# Substitutions in an antibody Fv against a metallopeptidase

The target was a metallopeptidase family protein from Eubacteriales.

Target (residues unprefixed): MSELNFPSVEVIENILSEIIDEIPEPFFEGLNGGIILVESPKPHPQSQAQLPLYIMGEYVSNALGKQIKIYYGSFKKVHPDASLESLKALLKHTLIHEFTHHLEYRAGLRDLEIQDAKDLQHYKSKLKG

Starting Fv (heavy chain H:, light chain L:, each numbered sequentially): VH: EVQLLESGGGLVQPGGSLRLSCAASGFTFSSSALSWVRQAPGKGLEWVSAISADDDTTYYADSVKGRFTISRDNSKNTLYLQMNSLRAEDTAVYYCAKMTGFNSYWGQGTLVTVSS VL: DIQMTQSPSSLSASVGDRVTITCRASQSIDNFLNWYQQKPGKAPKLLIYANINLQSGVPSRFSGSGSGTDFTLTISSLQPEDFATYYCQQRDRRGIYTFGQGTKVEIK

The predicted pose of the binder on its target:
């Protein structure tokens, strides 16, 4: 465990907040359970002892609604020595991936189309910058 | 730890001007969305203005649009609110706040009194 | 432009009471509905974010529920330190934050 190398839950929450503020508000339609940061890691069901596999984020539909979970503990396990800048990029990538699931679900339910996908693709291109 | 400290409040006549400052520390200032929120005596909270995290796009409540200007100086980690054409209804405690995402951080507020 | 309407505007309750405060949005919102507690002379304190998620350090007697346009803050057993004014808060797509009018919870 490396207290010096991995940011606190509060620091990661602040980074996620910055990322979330950049996402166009219409993308959140139907995401009534929001985006949460889960402190514990989540091992993948297919995880092997010799090569541990962790779920970094997940799009969930349950009794509370539609929600995106980001697993702080999984990031700590997989990227214990990553710089703050690298963690920002990794968190962005994971969050956008889960938002893609949300948008694909909405497109199937609402006949929503190309514009939502184009908006997300434009946002993804900003991840390079 | 995140800290926000407002200053520049005081007594001013209607039609006057005042500039509020918010000194910030404990977070990456240039990439954070920040807001001004005010509270008139005995009244509820009213969001006033915000500046976006990335491109410094500014937003204003209708009640202040055209009279107030939010800005920031990243070299000084300081958020500003320039208040012009002040009115009695602008009398309030003004808070600097970082209330995006999972947390909110507020200063202690600075009192602006607009009175003849 | 989203308007947030809280009810009631004030209530009186005794220690141990179950308290329910409602917030209605003028149009459907998700993920951006928060609840704040404010005591006299103090800055607001975040209790619940994104509708249902309890902020770290907030007692479990506080809970949030609802979706779409109708949201509820519940205090299951009111404590002396819970006498305060409560606000719901929403951020719309333009980055505008809207607070409800507030609900003052007073000792009976």
């Amino acid at each position: 465990m490396s207290e010096l190398n991995f940011p606190s839950v509060e620091v990661i929450e602040n980074i996620l907040s910055e990322i979330i503020d950049e996402i166009p508000e219409p993308f959140f339609e139907g995401l009534n359970g929001g985006i949460i940061l889960v402190e514990s890691p989540k091992p993948h069901p297919q995880s092997q002892a010799q090569l541990p596999l962790y779920i970094m984020g997940e799009y969930v539909s349950n009794a509370l609604g539609k929600q995106i979970k980001i697993y702080y503990g999984s990031f700590k396990k997989v990227h214990p020595d990553a710089s703050l800048e690298s963690l920002k990029a990794l968190l962005k990538h994971t969050l956008i991936h889960e938002f893609t699931h949300h948008l694909e679900y909405r497109a199937g339910l609402r006949d929503l189309e190309i514009q939502d996908a184009k908006d997300l693709q434009h946002y993804k291109s900003k991840l390079k910058g | 730890e995140v800290q926000l400290l407002e200053s520049g409040g005081g007594l001013v006549q209607p039609g006057g001007s005042l500039r509020l400052s918010c000194a910030a520390s404990g977070f990456t200032f240039s990439s954070s969305a920040l807001s001004w929120v005010r509270q008139a005596p005995g009244k509820g909270l009213e969001w006033v203005s915000a500046i976006s995290a990335d491109d410094d796009t500014t937003y204003y409540a209708d009640s202040v649009k055209g009279r107030f200007t939010i800005s920031r100086d990243n070299s000084k980690n300081t958020l500003y609110l320039q208040m012009n054409s002040l009115r009695a209804e602008d009398t309030a405690v003004y808070y600097c706040a970082k209330m995006t995402g999972f947390n909110s951080y507020w200063g202690q507020g600075t009192l602006v009194t607009v009175s003849s | 432009d989203i308007q947030m309407t809280q009810s009631p505007s004030s209530l009186s309750a005794s220690v141990g009471d179950r308290v329910t405060i409602t917030c209605r949005a003028s149009q459907s919102i998700d993920n951006f509905l928060n609840w704040y507690q404010q005591k006299p002379g103090k800055a607001p304190k975040l209790l619940i974010y994104a509708n249902i998620n309890l902020q770290s350090g907030v007692p479990s007697r506080f809970s949030g529920s609802g979706s779409g346009t109708d949201f509820t803050l519940t205090i299951s057993s009111l404590q002396p330190e819970d006498f305060a004014t409560y606000y719901c808060q929403q951020r719309d797509r333009r980055g505008i934050y809207t607070f409800g009018q507030g609900t003052k919870v007073e000792i009976k």

All structures and binding outcomes described here came from computation, and none was measured.

## Trial 1

H:S31K + H:Y105N + L:I52S + L:D92S altered both chains. H:Tyr105 had hydrogen-bonded to Glu10, and L:Asp92 lay near the like-charged Glu25. H:Ser31 had grazed Glu18 and Lys88, and L:Ile52 had brushed Leu64 and Gln67.

Predicted affinity fell sharply, and the starting design remained the incumbent. No reliable pose emerged, so the cause could not be located.

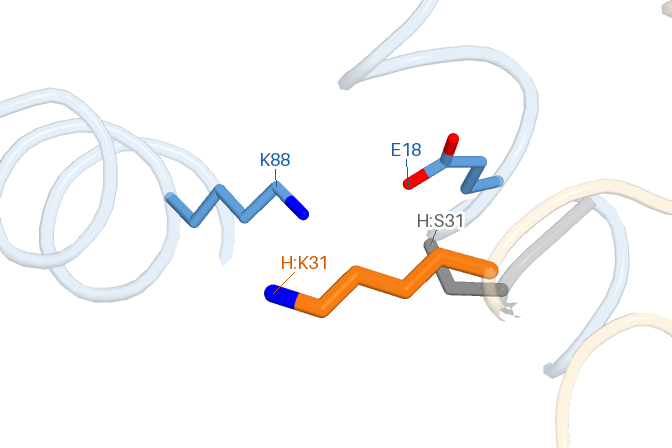
H:S31K near Glu18 and Lys88 on the starting pose, with the old side chain gray, the new one orange and target residues blue. Each close-up shows one of several predicted models, with close polar atoms joined by dashes; the text follows the consensus of the predictions, so the two can differ.

## Trial 2

L:N31G removed a CDR-L1 side chain that had rested against Phe28 and Gly34.

The substitution was computed to be strongly favorable and was kept. Glycine only skimmed Leu31, Asn32 and Gly34, while L:Tyr49 gained packing against Ile36 and L:Asp30 lost its packing against Gly30. Glycine's small size and backbone freedom may have let the light chain settle more comfortably against this target loop.

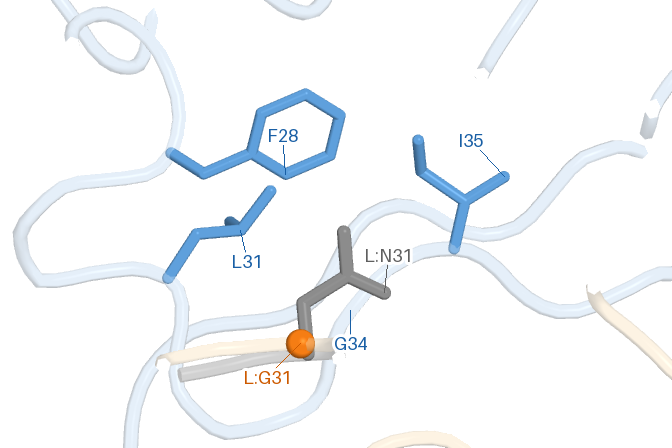
L:N31G beside Phe28, Leu31, Gly34 and Ile35.

## Trial 3

L:G31S + L:Y49R replaced the new glycine near Gly34 and the framework tyrosine lying against Ile36.

The pair was predicted to impair binding severely and was discarded. L:Ser31 met Gly34, but L:Arg49 scarcely reached Leu37. H:Phe102 traded Ile20 for Leu37, and L:Asp30 lost its packing against Leu31 and Asn32. Crowding at the loop or a charge beside hydrophobic residues could have been responsible.

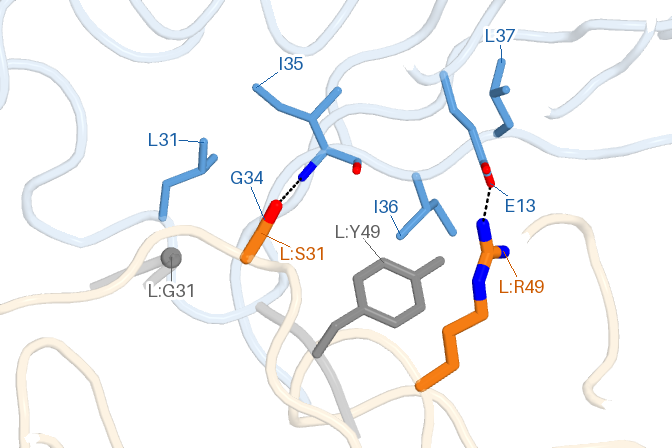
L:G31S + L:Y49R with Leu31, Gly34, Ile36 and Leu37.

## Trial 4

H:T100N + L:I52W changed a CDR-H3 threonine that had brushed Asn14 and Ser17 and a CDR-L2 isoleucine resting on Gly33.

Predicted affinity rose, making this variant the incumbent. H:Asn100 hydrogen-bonded to Glu13 and, through its backbone, to Ser17. L:Trp52 spread across Asn32, Gly33, Leu64, Gly65 and Gln67, where glycines plausibly left room for a broad ring. Either substitution, or both, may have outweighed the lost contacts of L:Asn53 with Gly33 and L:Arg93 with Asp21.

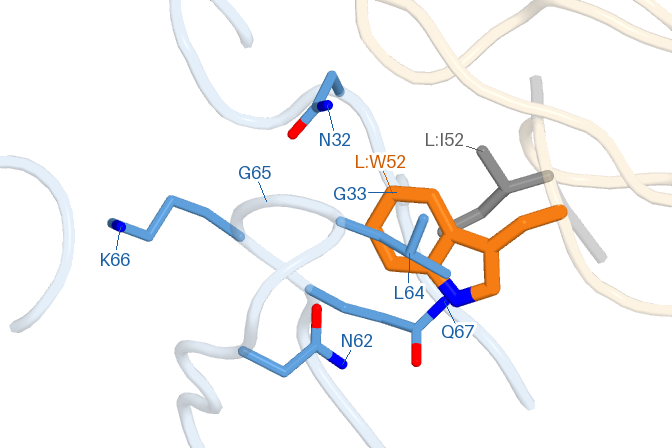
L:I52W among Asn32, Gly33, Leu64, Gly65 and Gln67.

## Trial 5

H:K98N shortened and neutralized a CDR-H3 lysine that had hydrogen-bonded to Asn14.

It was computed to be highly unfavorable and was dropped. The complex could not be modelled with confidence. In this background, lysine's reach or its positive charge near an acidic helix may have been important.

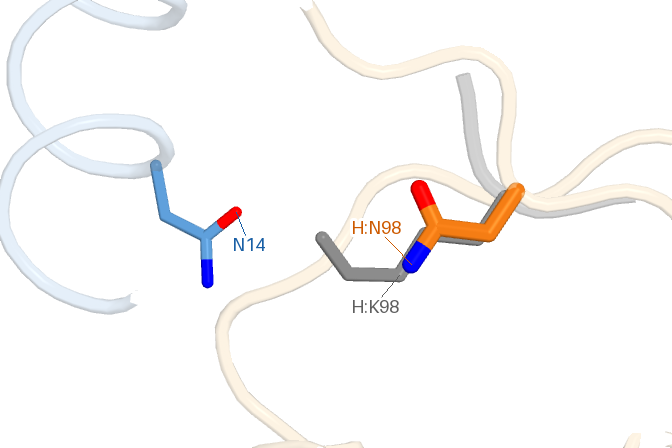
H:K98N beside Asn14, overlaid on the incumbent's pose.

## Trial 6

H:F102Y added a hydroxyl to the CDR-H3 ring nestled among Glu13, Leu16, Ser17, Ile20, Ile36 and Leu37.

Predicted affinity fell steeply, so phenylalanine stayed. Tyrosine retained only Glu13, Ile36 and Leu37, and hydrogen bonds from H:Ser32 and H:Asn100 to the helix disappeared. A hydroxyl is costly to bury without a partner, and this largely hydrophobic patch probably could not accept one without displacing the loop.

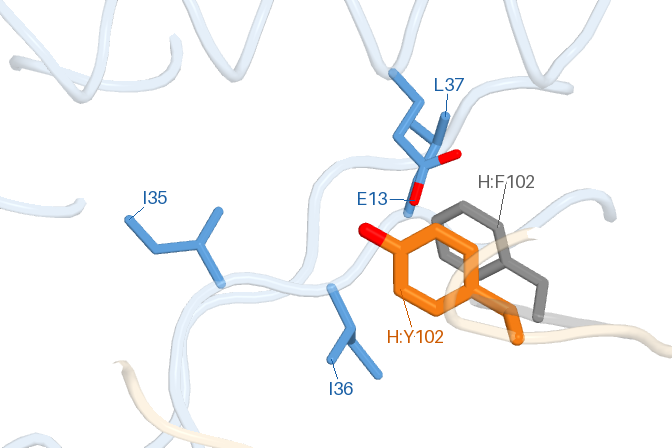
H:F102Y with Glu13, Ile35, Ile36 and Leu37, the incumbent overlaid on the variant's pose.

## Trial 7

L:W52N + L:N53Q + L:R91G + L:R94D reworked CDR-L2 and CDR-L3. L:Trp52 had covered the surface around Gly33 and Gly65, while L:Asn53 touched Ile36 and hydrogen-bonded to Gln67. L:Arg91 had bonded to Ser17 and formed a salt bridge with Asp21, which L:Arg94 grazed.

The set was predicted to impair binding greatly and was rejected. It gave no dependable pose, although losing the large ring and making the loop near Asp21 more negative were both plausible causes.

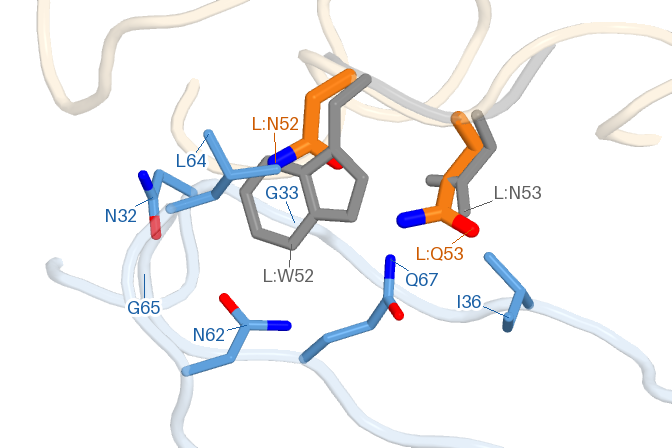
L:W52N + L:N53Q near Gly33, Ile36 and Gln67, placed on the incumbent's pose.

## Trial 8

The substitutions were H:S31T + L:G31F + L:F32L + L:R91E. H:Ser31 had lightly touched Asn14 and Glu18, and L:Gly31 now shared a backbone hydrogen bond with Leu31. L:Phe32 had lain against Ile20 and Phe28, while L:Arg91 held Ser17 and Asp21.

Predicted affinity fell far below that of the incumbent, which stood. In a shifted pose, H:Thr31 skimmed Asp21 and Glu22, L:Phe31 met Glu25, L:Leu32 met Asn32, and L:Glu91 had no stable partner. Repulsion from Asp21 or the reshaped CDR-L1 may have driven the movement.

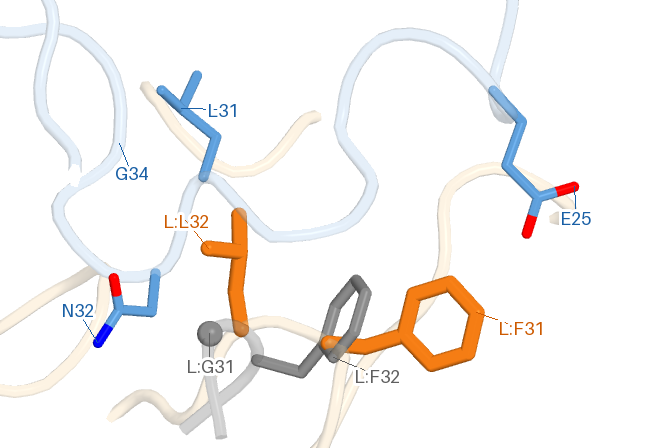
L:G31F + L:F32L with Glu25, Leu31 and Asn32, the incumbent overlaid on the variant's pose.

## Trial 9

H:N100R + H:F102H replaced the asparagine bonded to Glu13 and Ser17 and the ring seated by Leu16, Ile20 and Ile36.

The combination was computed to be very unfavorable and was not retained. The binder moved, with H:Arg100 reaching Glu25 and the Ile23 backbone. H:His102 touched Leu16 and Ile35 and hydrogen-bonded to Ser17 and the Ile35 backbone. These gains apparently could not offset a more polar ring and lost bonds to Glu13, Asn14 and Gly30.

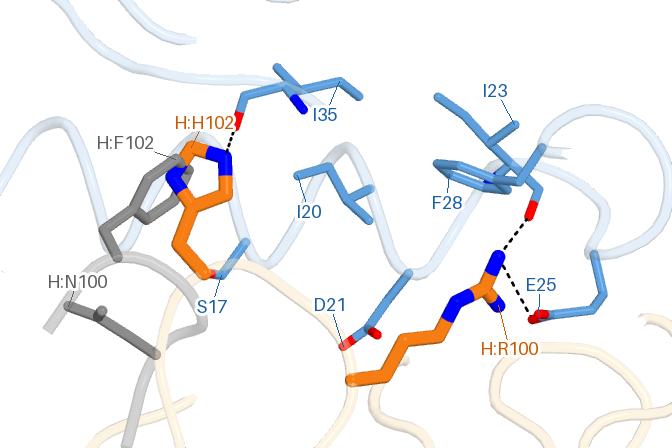
H:N100R + H:F102H with Ser17, Ile23, Glu25 and Ile35.

## Trial 10

L:D30S + L:F32L made two CDR-L1 side chains smaller. The aspartate had bonded to the Gly30 backbone and touched Leu31 and Asn32; the phenylalanine had contacted Ile20 and Phe28.

Predicted affinity fell substantially, and neither was kept. L:Ser30 leaned on Phe28, but L:Leu32 made no lasting contact, and the heavy chain lost contacts with Glu13, Asn14 and Ile36. Leucine may have lacked the ring's reach and flat surface.

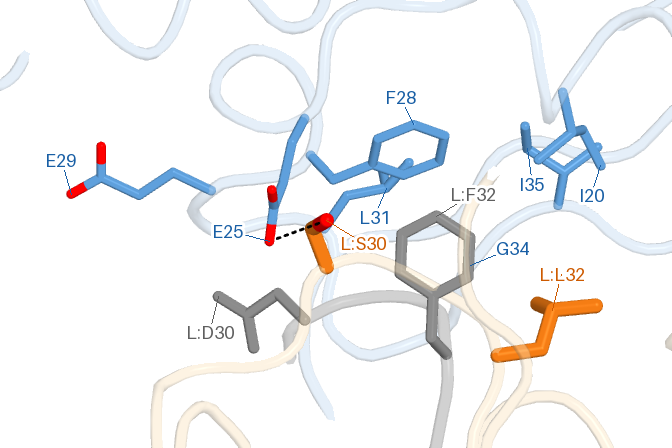
L:D30S + L:F32L near Ile20, Phe28 and Leu31.

## Trial 11

H:N100E + L:G95A put an acid in place of the asparagine bonded to Glu13 and Ser17, and added a methyl to a CDR-L3 glycine that had grazed Asp21.

This was predicted to impair binding heavily, leaving the incumbent in place. No trustworthy pose was found. Repulsion from Glu13 was a reasonable suspect, but the alanine's effect could not be separated.

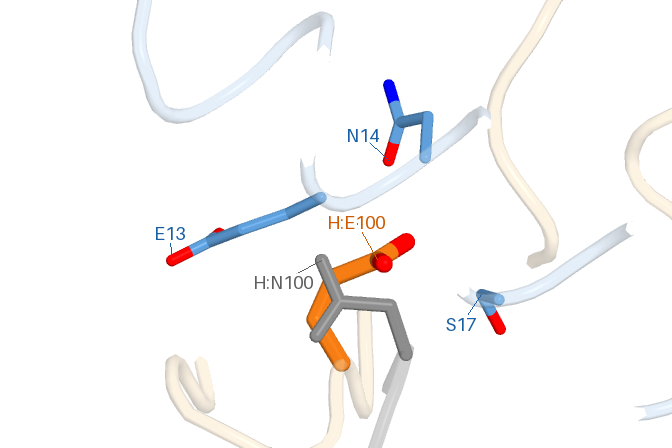
H:N100E near Glu13, Asn14 and Ser17, on the incumbent's pose.

## Trial 12

L:D30S, now alone, replaced the aspartate that had engaged Gly30, Leu31 and Asn32.

It was computed to be unfavorable and was set aside. Serine instead touched Phe28 and bonded to its backbone, while H:Asn103 lost its bond to Glu13. So small a side chain perhaps recovered too little of the surrendered contact. The loss was milder than in trial 10, suggesting that L:F32L had added harm there.

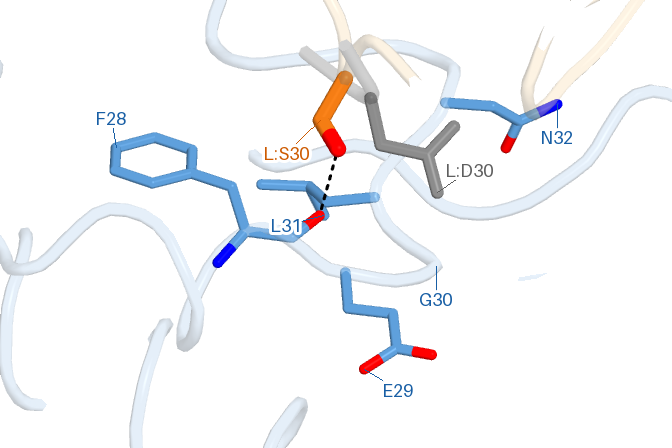
L:D30S beside the target segment from Phe28 to Asn32.

## Trial 13

H:K98F + L:G31V introduced hydrophobic side chains where lysine had bonded to Asn14 and glycine to the Leu31 backbone.

Predicted affinity fell markedly, and the incumbent held. The variant's placement was too uncertain to assign contacts. Branched valine may have crowded the target loop, and phenylalanine could not supply lysine's hydrogen bond.

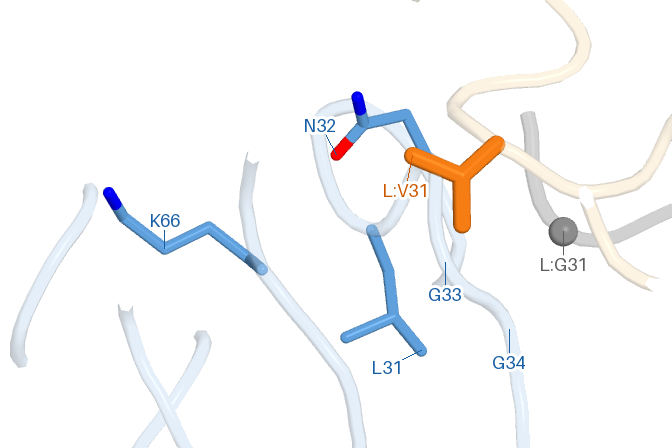
L:G31V near Leu31, Asn32 and Gly34, on the incumbent's pose.

## Trial 14

H:D54G + H:K98N + H:G101R + L:D30W spanned three loops. H:Asp54 had brushed Glu18, H:Lys98 had bonded to Asn14, H:Gly101 had lacked a steady partner, and L:Asp30 had engaged Gly30 through Asn32.

The set was predicted to improve binding, and all four were carried forward. H:Arg101 hydrogen-bonded to the side chain and backbone of Ser17, lay along Ile20 and formed a salt bridge with Asp21. H:Asn98 bonded to Glu10, L:Trp30 covered Phe28 and Glu29, and H:Gly54 had no persistent contact. Elsewhere, H:Ala53 gained Asn14, while H:Phe102 left Ile20.

H:K98N had been highly unfavorable alone, so its effect apparently depended on its neighbors. The new arginine may have restored the positive charge facing the acidic helix.

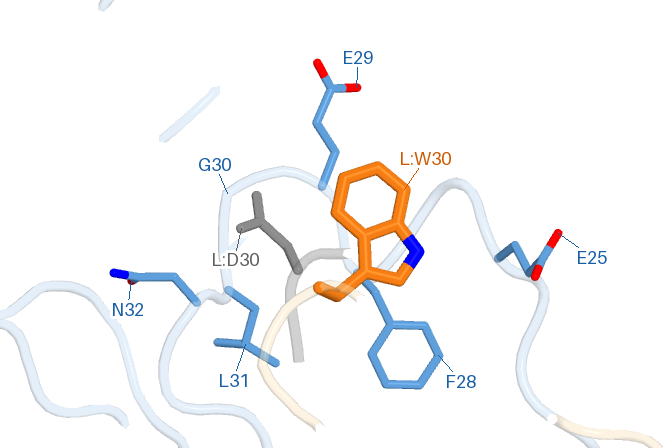
L:D30W with Phe28, Glu29, Gly30, Leu31 and Asn32.

## Trial 15

In H:F102Y + H:N103G + L:Y49E + L:A50L, the outgoing H:Phe102 had pressed against Glu13 and Leu16, and L:Tyr49 against Ile36. H:Asn103 had only grazed Glu13, as L:Ala50 had Gly33, Ile36 and Gln67.

The variant was computed to be strongly unfavorable and was discarded. Without a credible pose, contacts offered no explanation, though H:F102Y had already fared poorly alone and glutamate seemed ill suited to Ile36.

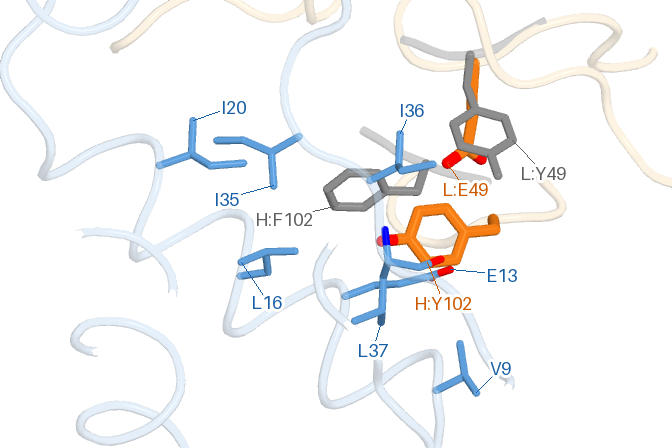
H:F102Y + L:Y49E near Glu13, Leu16 and Ile36, on the incumbent's pose.

## Trial 16

H:A53M lengthened a CDR-H2 side chain that had rested on Asn14.

Predicted affinity was essentially unchanged, and alanine stayed. Methionine also rested on Asn14, suggesting that there was room for its extra length but little to gain from it.

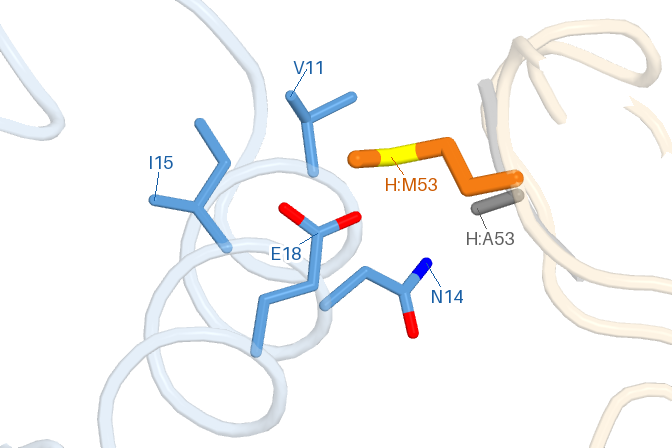
H:A53M beside Val11, Asn14, Ile15 and Glu18.

## Trial 17

H:R101G removed the arginine side chain that had engaged Ser17, Ile20 and Asp21.

Predicted affinity fell sharply, so arginine was retained. Glycine made no stable contact, and the H:Asn98 bond to Glu10 vanished, although H:Ser32 regained Asn14 and H:Phe102 regained Ile36. This single reversion showed that the incumbent's predicted binding depended on the arginine, probably because it combined charge pairing, hydrogen bonding and nonpolar packing.

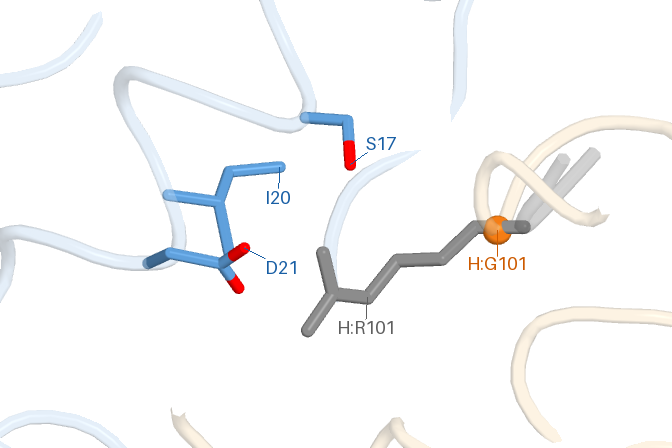
H:R101G with Ser17, Ile20 and Asp21.

## The final design and what the target favored

The best design was that of trial 14, with predicted binding far better than the start. It carried H:D54G + H:K98N + H:T100N + H:G101R + L:D30W + L:N31G + L:I52W.

Final Fv: VH: EVQLLESGGGLVQPGGSLRLSCAASGFTFSSSALSWVRQAPGKGLEWVSAISAGDDTTYYADSVKGRFTISRDNSKNTLYLQMNSLRAEDTAVYYCANMNRFNSYWGQGTLVTVSS VL: DIQMTQSPSSLSASVGDRVTITCRASQSIWGFLNWYQQKPGKAPKLLIYANWNLQSGVPSRFSGSGSGTDFTLTISSLQPEDFATYYCQQRDRRGIYTFGQGTKVEIK

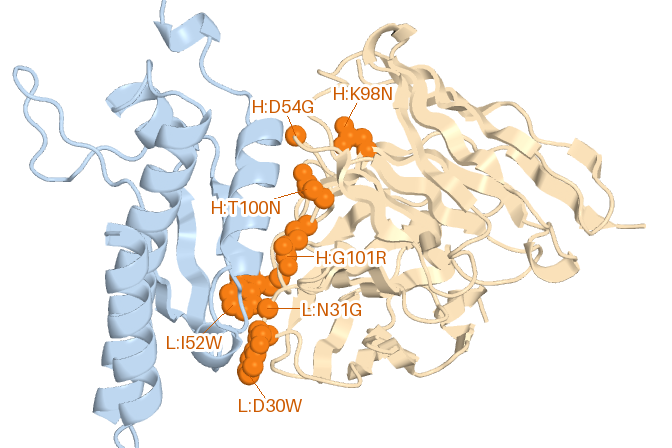
The final complex, with the target pale blue, the binder pale orange and side chains that differ from the start as orange spheres.

Along the acidic helix, the predictions favored hydrogen-bond donors and well-placed positive charge: H:Arg101 and L:Arg91 at Asp21, H:Asn100 at Glu13 and Asn14, and H:Asn98 and H:Ser32 at Glu10. Aromatic rings supplied much of the packing, with H:Phe102 at Leu16, L:Phe32 at Ile20 and Phe28, L:Tyr49 at Ile36, L:Trp30 at Phe28 and Glu29, and L:Trp52 around Gly33 and Gly65. Single substitutions most clearly supported H:Arg101, H:Phe102 and the small, flexible L:Gly31; the tryptophans were tested only alongside other changes.

The predictions disfavored a more polar ring at H:102, serine at L:30, and H:K98N on its own. With less certainty, because the substitutions came in groups, they also argued against a side chain at L:31, loss of the rings at L:32 and L:49, and acids at H:100 or L:91 facing the target's own carboxylates.